# A helical minibinder on the sheet of an Amycolatopsis thioesterase

A histidine sits near the end of a strand in this thioesterase family protein from Amycolatopsis, offering a ring that can either stack against a partner or hydrogen-bond to it. Around it lie alanines, charged side chains and a glycine-containing loop. The binder that covers this site is an 88-residue helical miniprotein. All structures and changes in binding described here come from computation, not experiment.

Target sequence: MVIPVRTVIYTVTEKDSVRAIELSPEFCRHKPAVMASARLVAVCEWPCMEQLREGLGPHQCSLGVFQHLRHTGPIPIGARIALAARCVSRSGPYSEWEVEVHDGFELVGSAHLGFVVVDQAEFERRRLHGKHPAEARSPVAGQDHEDVRSIVGLGI

Starting binder: SEREDREQARQAARIGSDDPEDRRQGIDWVIRRIAGLVDDFPEFRDEFDDLRRRADRLEDDDPDESIDLSIMLWLLLAMLQRAARAAR

Predicted structure:
């Protein structure tokens, strides 16, 4: 089954700037006012996520697995960029996508992205639960319920 | 060829034109170029048709839509040209 190519426009703003990176902020503040590569990855995922969302069941979500970006041209703040997403592989819950990016002057980036579709509750239970510090180290979750009940006087 | 490349570059420069008619002529040019390629790559058909319909509705008093539409069309052309070269 052929999944159609879809295009979106994104307008680059100050929040996308390399200068807005909070990791090494002194270093990043002095860079040119251009789009950060990490933000371009997130924007490339956008059209893929929108197409994936159309096929999700009510309890499903999509999660990124890998992101390979080539950021080949500078993108100034204020630029309008087009992104085109193409599904290039699908195997069960797993899909791979290619995204091309154009700024009106040239191709400025390309990405190869992998996504997996999961049942959200099952993912949270099987992969996330044991990593949450409060849930992994605090056996008093029932005490929080008791505190709420004593405050409001309602039974569950 | 070099002459074809220069012609394509001239047409791409119309995206930024401040003359609405010049931008429309650029859009018409790129649409015709895509139309010559898209039949071989059916994954592009639906989006191309959607963009053509947006071009049909384009108004002179909306330069942002004209520019956005142009960039999207030029992106599709670049992808189709790459796909066509890879298929040879």
């Amino acid at each position: 089954m052929v999944i159609p190519v879809r295009t979106v426009i994104y307008t680059v703003t100050e929040k996308d700037s390399v200068r807005a990176i909070e990791l090494s902020p002194e270093f990043c503040r002095h860079k040119p006012a251009v789009m950060a590569s990490a933000r371009l990855v997130a924007v490339c995922e956008w059209p893929c996520m929108e197409q994936l969302r159309e096929g999700l069941g009510p309890h499903q979500c999509s999660l990124g697995v890998f992101q390979h970006l080539r950021h080949t041209g500078p993108i100034p703040i204020g630029a309008r960029i087009a992104l085109a997403a193409r599904c290039v592989s699908r195997s069960g819950p797993y899909s791979e996508w290619e995204v091309e990016v154009h700024d009106g002057f040239e191709l400025v980036g390309s990405a190869h992205l992998g996504f997996v579709v999961v049942d959200q509750a099952e993912f949270e239970r099987r992969r996330l639960h044991g990593k949450h510090p409060a849930e992994a180290r605090s056996p008093v979750a029932g005490q929080d319920h008791e505190d709420v009940r004593s405050i409001v006087g309602l039974g569950i | 060829s070099e002459r074809e490349d220069r012609e394509q570059a001239r047409q791409a420069a119309r995206i930024g034109s401040d003359d609405p008619e010049d931008r429309r002529q650029g859009i018409d040019w790129v649409i015709r170029r895509i139309a010559g390629l898209v039949d071989d790559f059916p994954e592009f058909r639906d989006e191309f048709d959607d963009l053509r319909r947006r071009a049909d509705r384009l108004e002179d008093d909306d330069p942002d839509e004209s520019i956005d539409l142009s960039i999207m069309l030029w992106l599709l052309l670049a992808m189709l040209q790459r796909a066509a070269r890879a298929a040879r």

The binder's helix 4 lies across the target's strands, meeting A82, A84, E100 and the histidine, H102. Helix 3 runs beside target V5, R6 and T7, while helix 1 reaches the loop at target G104. Each candidate carries one substitution and is compared with the parent, the best design up to that point.

## The end of helix 4

The first candidate is A83S, at a binder alanine with no steady hold on the target. Were the binder to take it on, the predicted result would be essentially no change in binding. The serine only grazes target R86, probably too lightly to matter, and the parent stays.

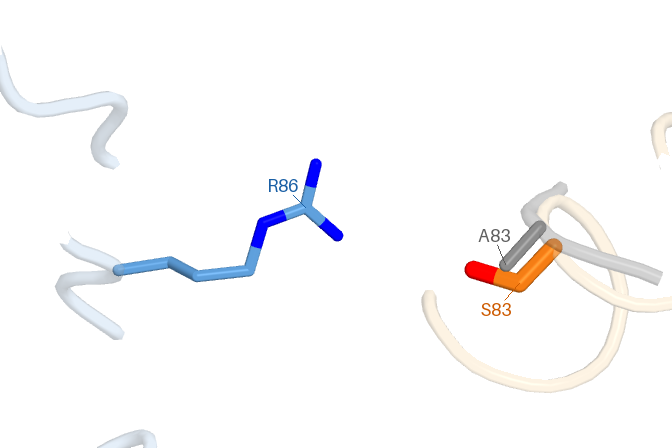
A83S beside target R86, with the old side chain in gray, the new one in orange and target residues in blue. The close-ups each come from a single predicted structure, whose polar contacts are dashed; some don't hold up in repeat predictions, and the text doesn't count them.

R82Y replaces a binder arginine that forms a salt bridge with target E100. The model suggests that this leaves affinity about where it was. The tyrosine finds no lasting contact, which implies that the bridge contributes little here, perhaps because water competes for both charges. The parent keeps its arginine.

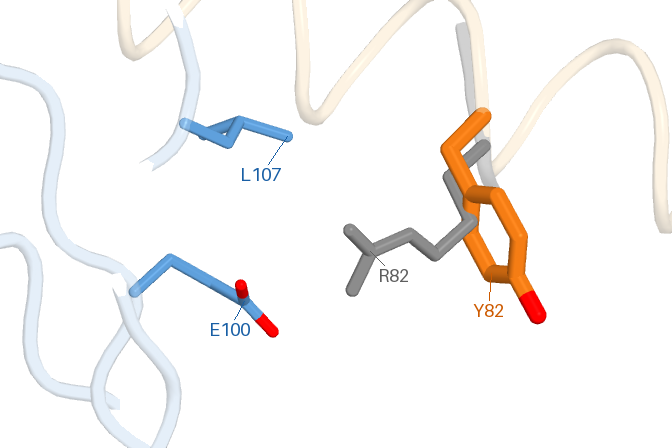
R82Y with target E100 and L107.

## The strand face and the V5 loop

M72Y alters a binder methionine that rests against target T7 and I9. Benchmarked against the parent, the candidate ranks far lower for predicted binding and is dropped. The model cannot place it reliably on the target. A rigid ring may be unable to follow a surface to which a flexible methionine adapts.

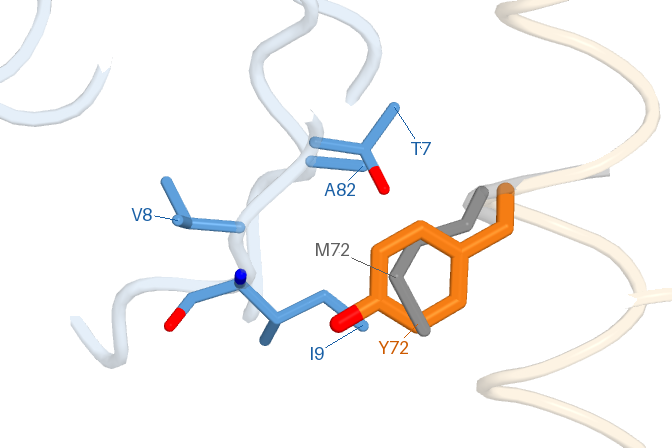
M72Y with target T7, V8, I9 and A82.

On helix 3, F44M changes the binder phenylalanine that covers target V5. If it is engineered in, the target is expected to find the binder a much unchanged partner. Methionine still covers V5, and binder M79 now reaches it too, while binder I71 slips off target H102. Either nonpolar side chain seems adequate, and the parent retains F44.

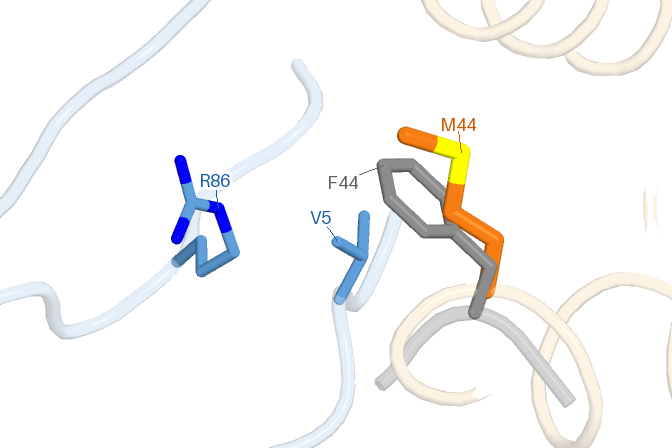
F44M with target V5 and R86.

M79K concerns the binder methionine lying over target A84 and E100. Introduced into the binder, it gives a predicted affinity that is severely compromised, and no dependable bound arrangement emerges. Although E100 offers an opposite charge, holding a lysine against the methyl group of A84 probably costs too much hydration. The candidate is discarded.

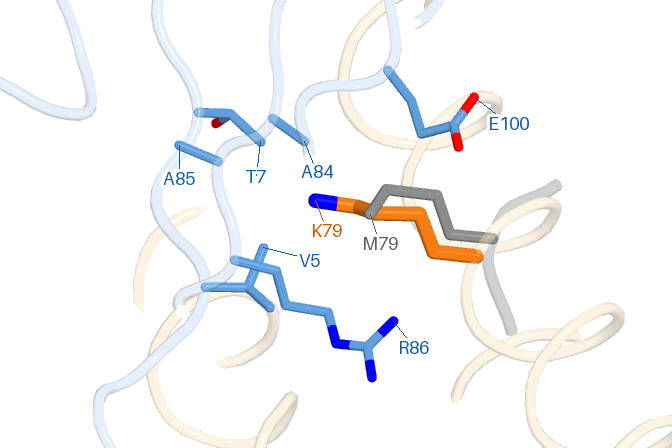
M79K laid onto the parent's pose, with target V5, T7, A84, A85, R86 and E100.

M79Y puts an aromatic ring in place of that same methionine over target A84 and E100. In summary, the predicted direction for binding is steeply downward. Again the position of the binder is uncertain, so any reason is tentative, but the space may need a slim side chain as well as a nonpolar one. M79 stays.

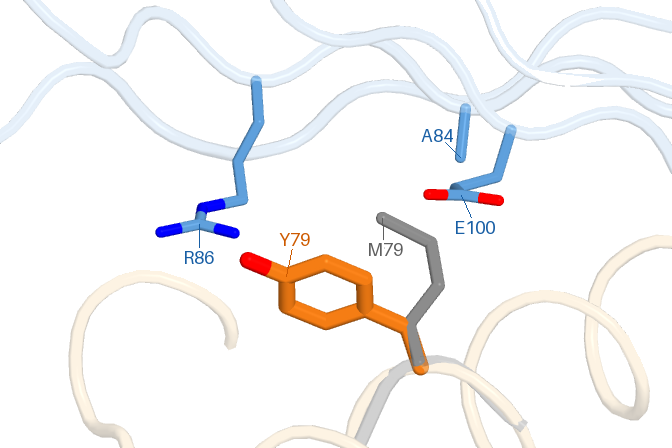
M79Y laid onto the parent's pose, with target A84, R86 and E100.

## The loop at G104

A12R lengthens a binder residue on helix 1 that makes no regular contact with the target. Were the binder to adopt it, the predicted result would be an improvement in binding. The arginine lies along target G104 and F105 and hydrogen-bonds to the backbone of F105. Loops often leave carbonyl oxygens free, and a long hydrogen-bond donor can plausibly reach one where alanine falls short. This candidate becomes the parent.

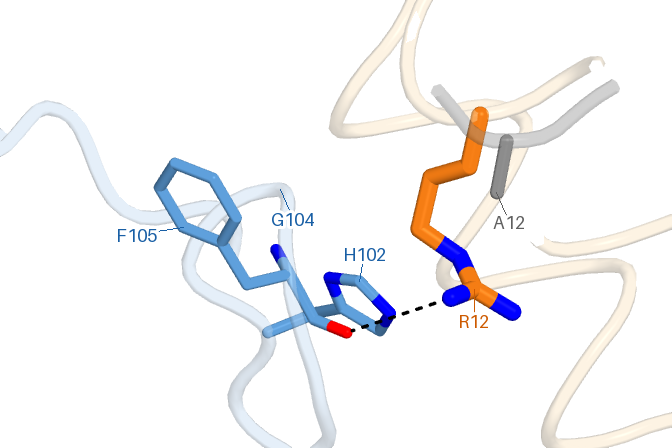
A12R with target H102, G104 and F105.

## The target's first strand and its approach

M72F replaces the binder methionine that, in this parent, touches target T7, I9 and A82. The model suggests that it leaves affinity far lower than before. The ring keeps those neighbors and adds target V8, but the salt bridges from binder E43 to target R86 and from binder E47 to target R6 disappear. Since tyrosine also fares badly, aromatic bulk here probably disturbs the seating of helix 3. The methionine is kept.

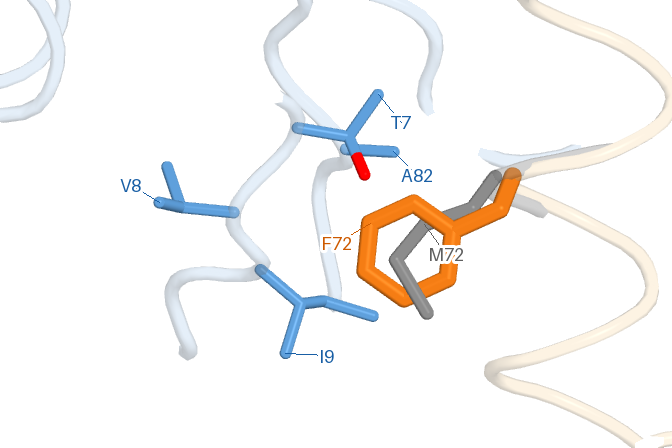
M72F with target T7, V8, I9 and A82.

F44H exchanges the binder's phenyl ring over target V5 for an imidazole. Set against the parent, it ranks far lower for predicted binding and is not retained. Histidine still touches V5, and the backbone of binder D64 gains a hydrogen bond to target R80, but binder E47 loses its bridge to target R6 and binder I71 leaves target D103. Given that methionine is tolerated, this position appears to need nonpolar character more than a ring.

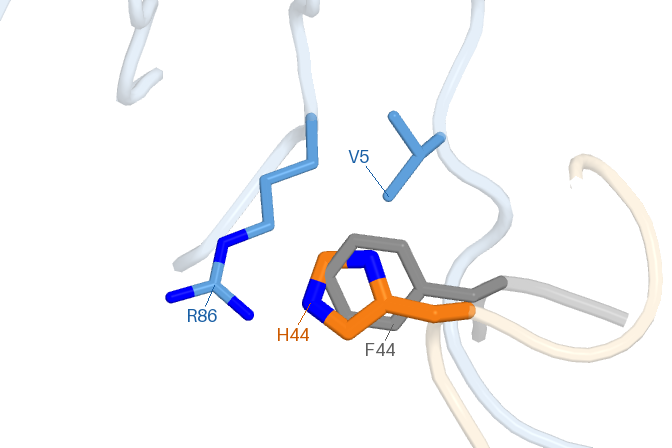
F44H with target V5 and R86.

## The middle of the sheet and its charged border

L75D changes a central binder leucine that spans target A82, L83, A84, E100 and H102. If it is built in, the target is predicted to find the binder a far looser partner. No convincing complex is obtained. The likely problem is a carboxylate buried over alanines and near the like charge of E100, and the parent stands.

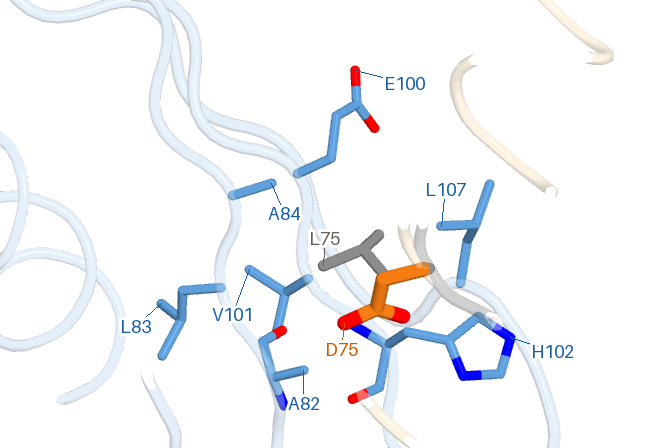
L75D laid onto the parent's pose, with target A82, L83, A84, E100, V101, H102 and L107.

L75A shortens the same leucine, with its reach from target A82 and A84 to E100 and H102, to a methyl group. Introduced into the binder, it gives a predicted affinity that is improved. The alanine touches only target A82, but other binder residues make new contacts: F44 with target R86, W74 with target H102 and A78 with target E100. Binder I71 leaves target R80, and R12 stops lying along the loop, though its hydrogen bond survives. A smaller side chain may let the helix settle more snugly onto the sheet. The new parent carries A12R/L75A.

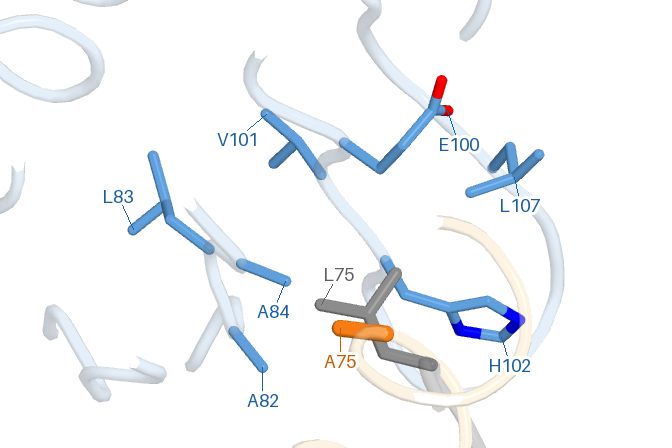
L75A with target A82, L83, A84, E100, V101, H102 and L107.

D68E extends a binder aspartate that touches target I9 and pairs with target R80. The predicted effect on binding, in brief, is next to none. Glutamate stays against I9 but gives up the salt bridge, while binder D64 takes up R80 with both a salt bridge and a backbone hydrogen bond. One acid apparently stands in for the other, and the parent is unchanged.

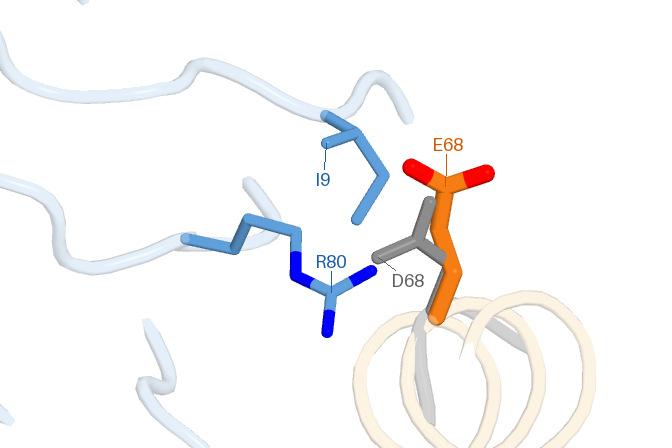
D68E with target I9 and R80.

M79F replaces a binder methionine that now stretches across target A84, R86, E98, V99 and E100. Were the binder to accept it, the predicted result would be a large loss of binding. The ring covers much the same ground, and binder R12 returns to lie along the loop. However, binder I71, A75 and A78 lose target H102, A82 and E100, respectively. The ring seems to prop helix 4 away from the sheet, and the candidate is set aside.

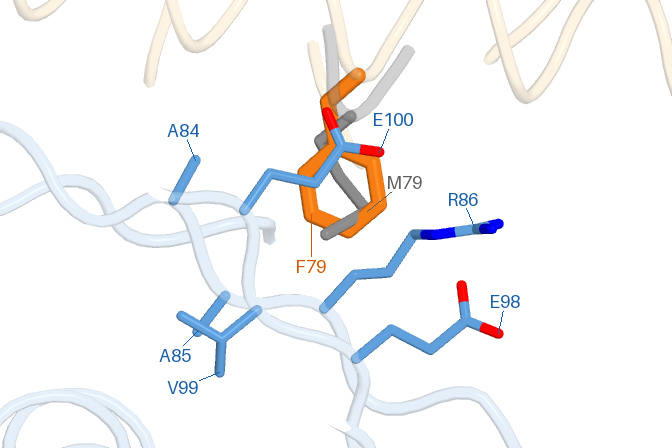
M79F with target A84, A85, R86, E98, V99 and E100.

M79E offers an acid in place of the methionine spanning target A84, R86 and E98 to E100. The model suggests that this leaves affinity much lower than before. Glutamate bridges to target R86 and hydrogen-bonds to target H102, but sits close to the like charge of E100. Binder E43 loses R86, and helix 1 loses its hold through R12 and I15. With both charges and both rings disfavored, methionine's flexible, nonpolar chain is the likely reason it suits this place, and it stays.

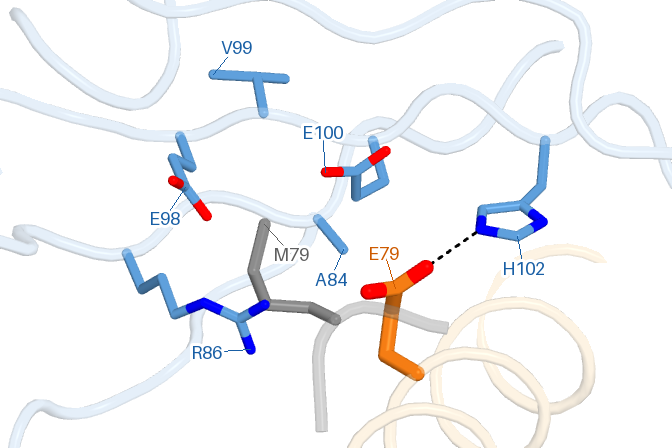
M79E with target A84, R86, E98, V99, E100 and H102.

## The sheet-facing side of helix 4

A78K enlarges a binder alanine nestled against target E100 and L107. Compared with the parent, it ranks lower for predicted binding and is not adopted. The lysine lies against target H102 and forms no bridge to E100. Binder W74 loses H102 and binder A75 loses target A82, suggesting that the long chain crowds its neighbors out of place.

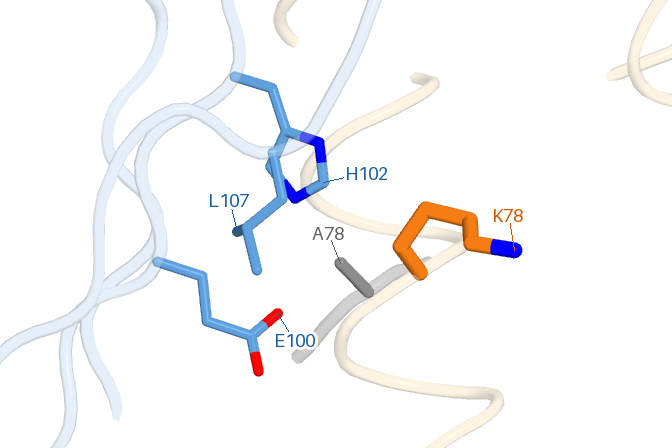
A78K with target E100, H102 and L107.

A75S adds a hydroxyl to the binder alanine that meets target A82. If it is engineered in, the target is expected to find the binder a much looser partner. Serine touches target H102 instead of A82, and on helix 3, E43 loses its side-chain contacts with target V5 and R86 while F44 also leaves R86. Even a small polar group is probably costly to bury here, and serine favors a helix less than alanine does. The parent keeps A75.

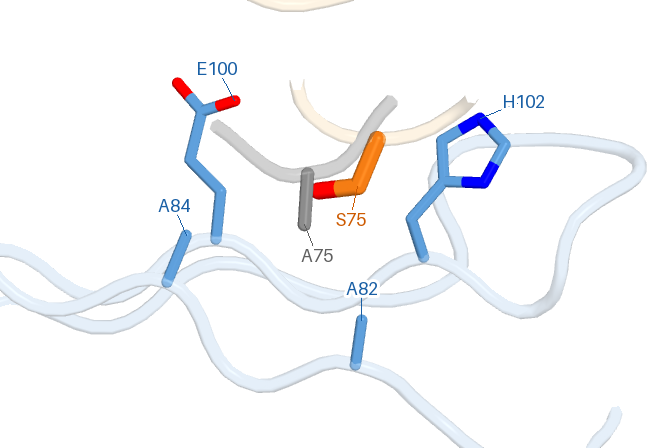
A75S with target A82, A84, E100 and H102.

A83Y changes a binder alanine that, in this parent, rests on target R86. Introduced into the binder, it gives a predicted affinity that is compromised. Tyrosine keeps R86 and hydrogen-bonds to target E98, but binder M79 and R82 lose their close fit against E98, and binder A78 leaves target E100. Since the small serine was tolerated in an earlier parent, size is the likely trouble. The substitution is not carried forward.

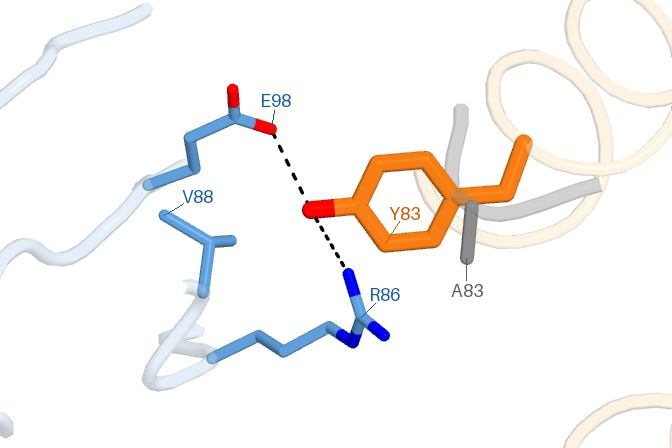
A83Y with target R86, V88 and E98.

A75Y puts a large ring where the binder's alanine meets target A82. In summary, the direction of predicted binding is sharply downward, and the parent remains. The model finds no trustworthy placement for this candidate. A position that accepts leucine but prefers alanine presumably has no room for tyrosine.

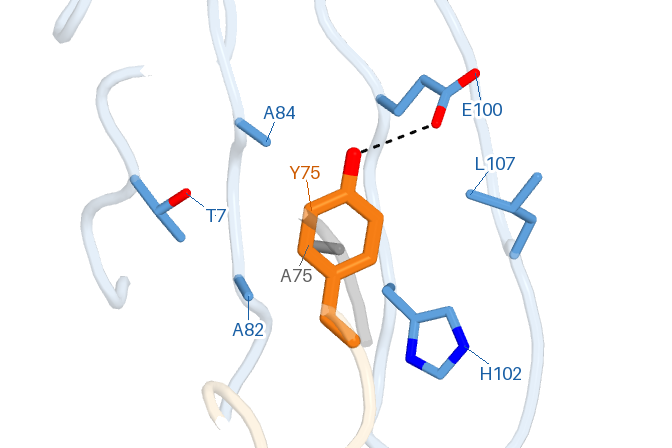
A75Y with target T7, A82, A84, E100, H102 and L107.

## What the target asks of a binder

The best design overall is A12R/L75A. It ranks far above the starting binder for predicted binding, and its interface is modelled with confidence.

Final binder: SEREDREQARQRARIGSDDPEDRRQGIDWVIRRIAGLVDDFPEFRDEFDDLRRRADRLEDDDPDESIDLSIMLWALLAMLQRAARAAR

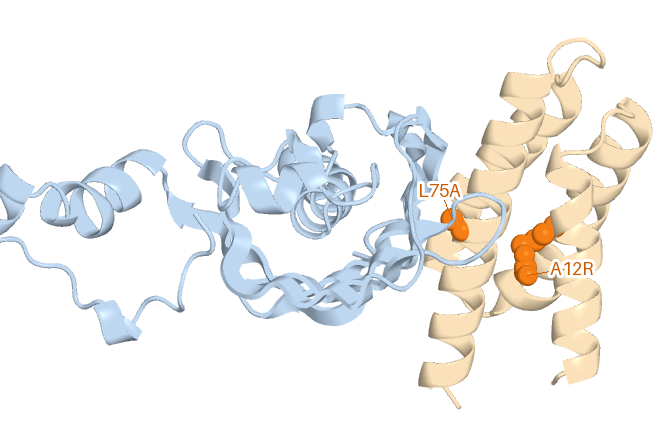
The final complex, with the target in pale blue, the binder in pale orange and the side chains that differ from the start as orange spheres.

The predictions favor a helix lying close against the sheet. Binder position 75, over target A82, does best small and nonpolar: alanine beats leucine, while serine, aspartate and tyrosine are strongly disfavored. On either side, binder positions 72 and 79 favor methionine, a flexible nonpolar chain that can follow the surface at target T7 and I9, and at A84 and E100. Binder positions 78 and 83 appear to need small side chains. Binder I71 and W74 cover target H102, although neither was varied.

Farther out, the predictions favor phenylalanine or methionine at binder position 44 over target V5, and arginine at binder position 12 to reach the backbone of target F105. The salt bridges from binder positions 68 and 82 look more negotiable. The things to avoid are aromatic rings at binder positions 72, 75, 79 and 83, polar groups at 44 and 75, and charges at 78 or 79, even when an opposite charge lies nearby. A new contact seems to help only if the rest of the binder stays well seated.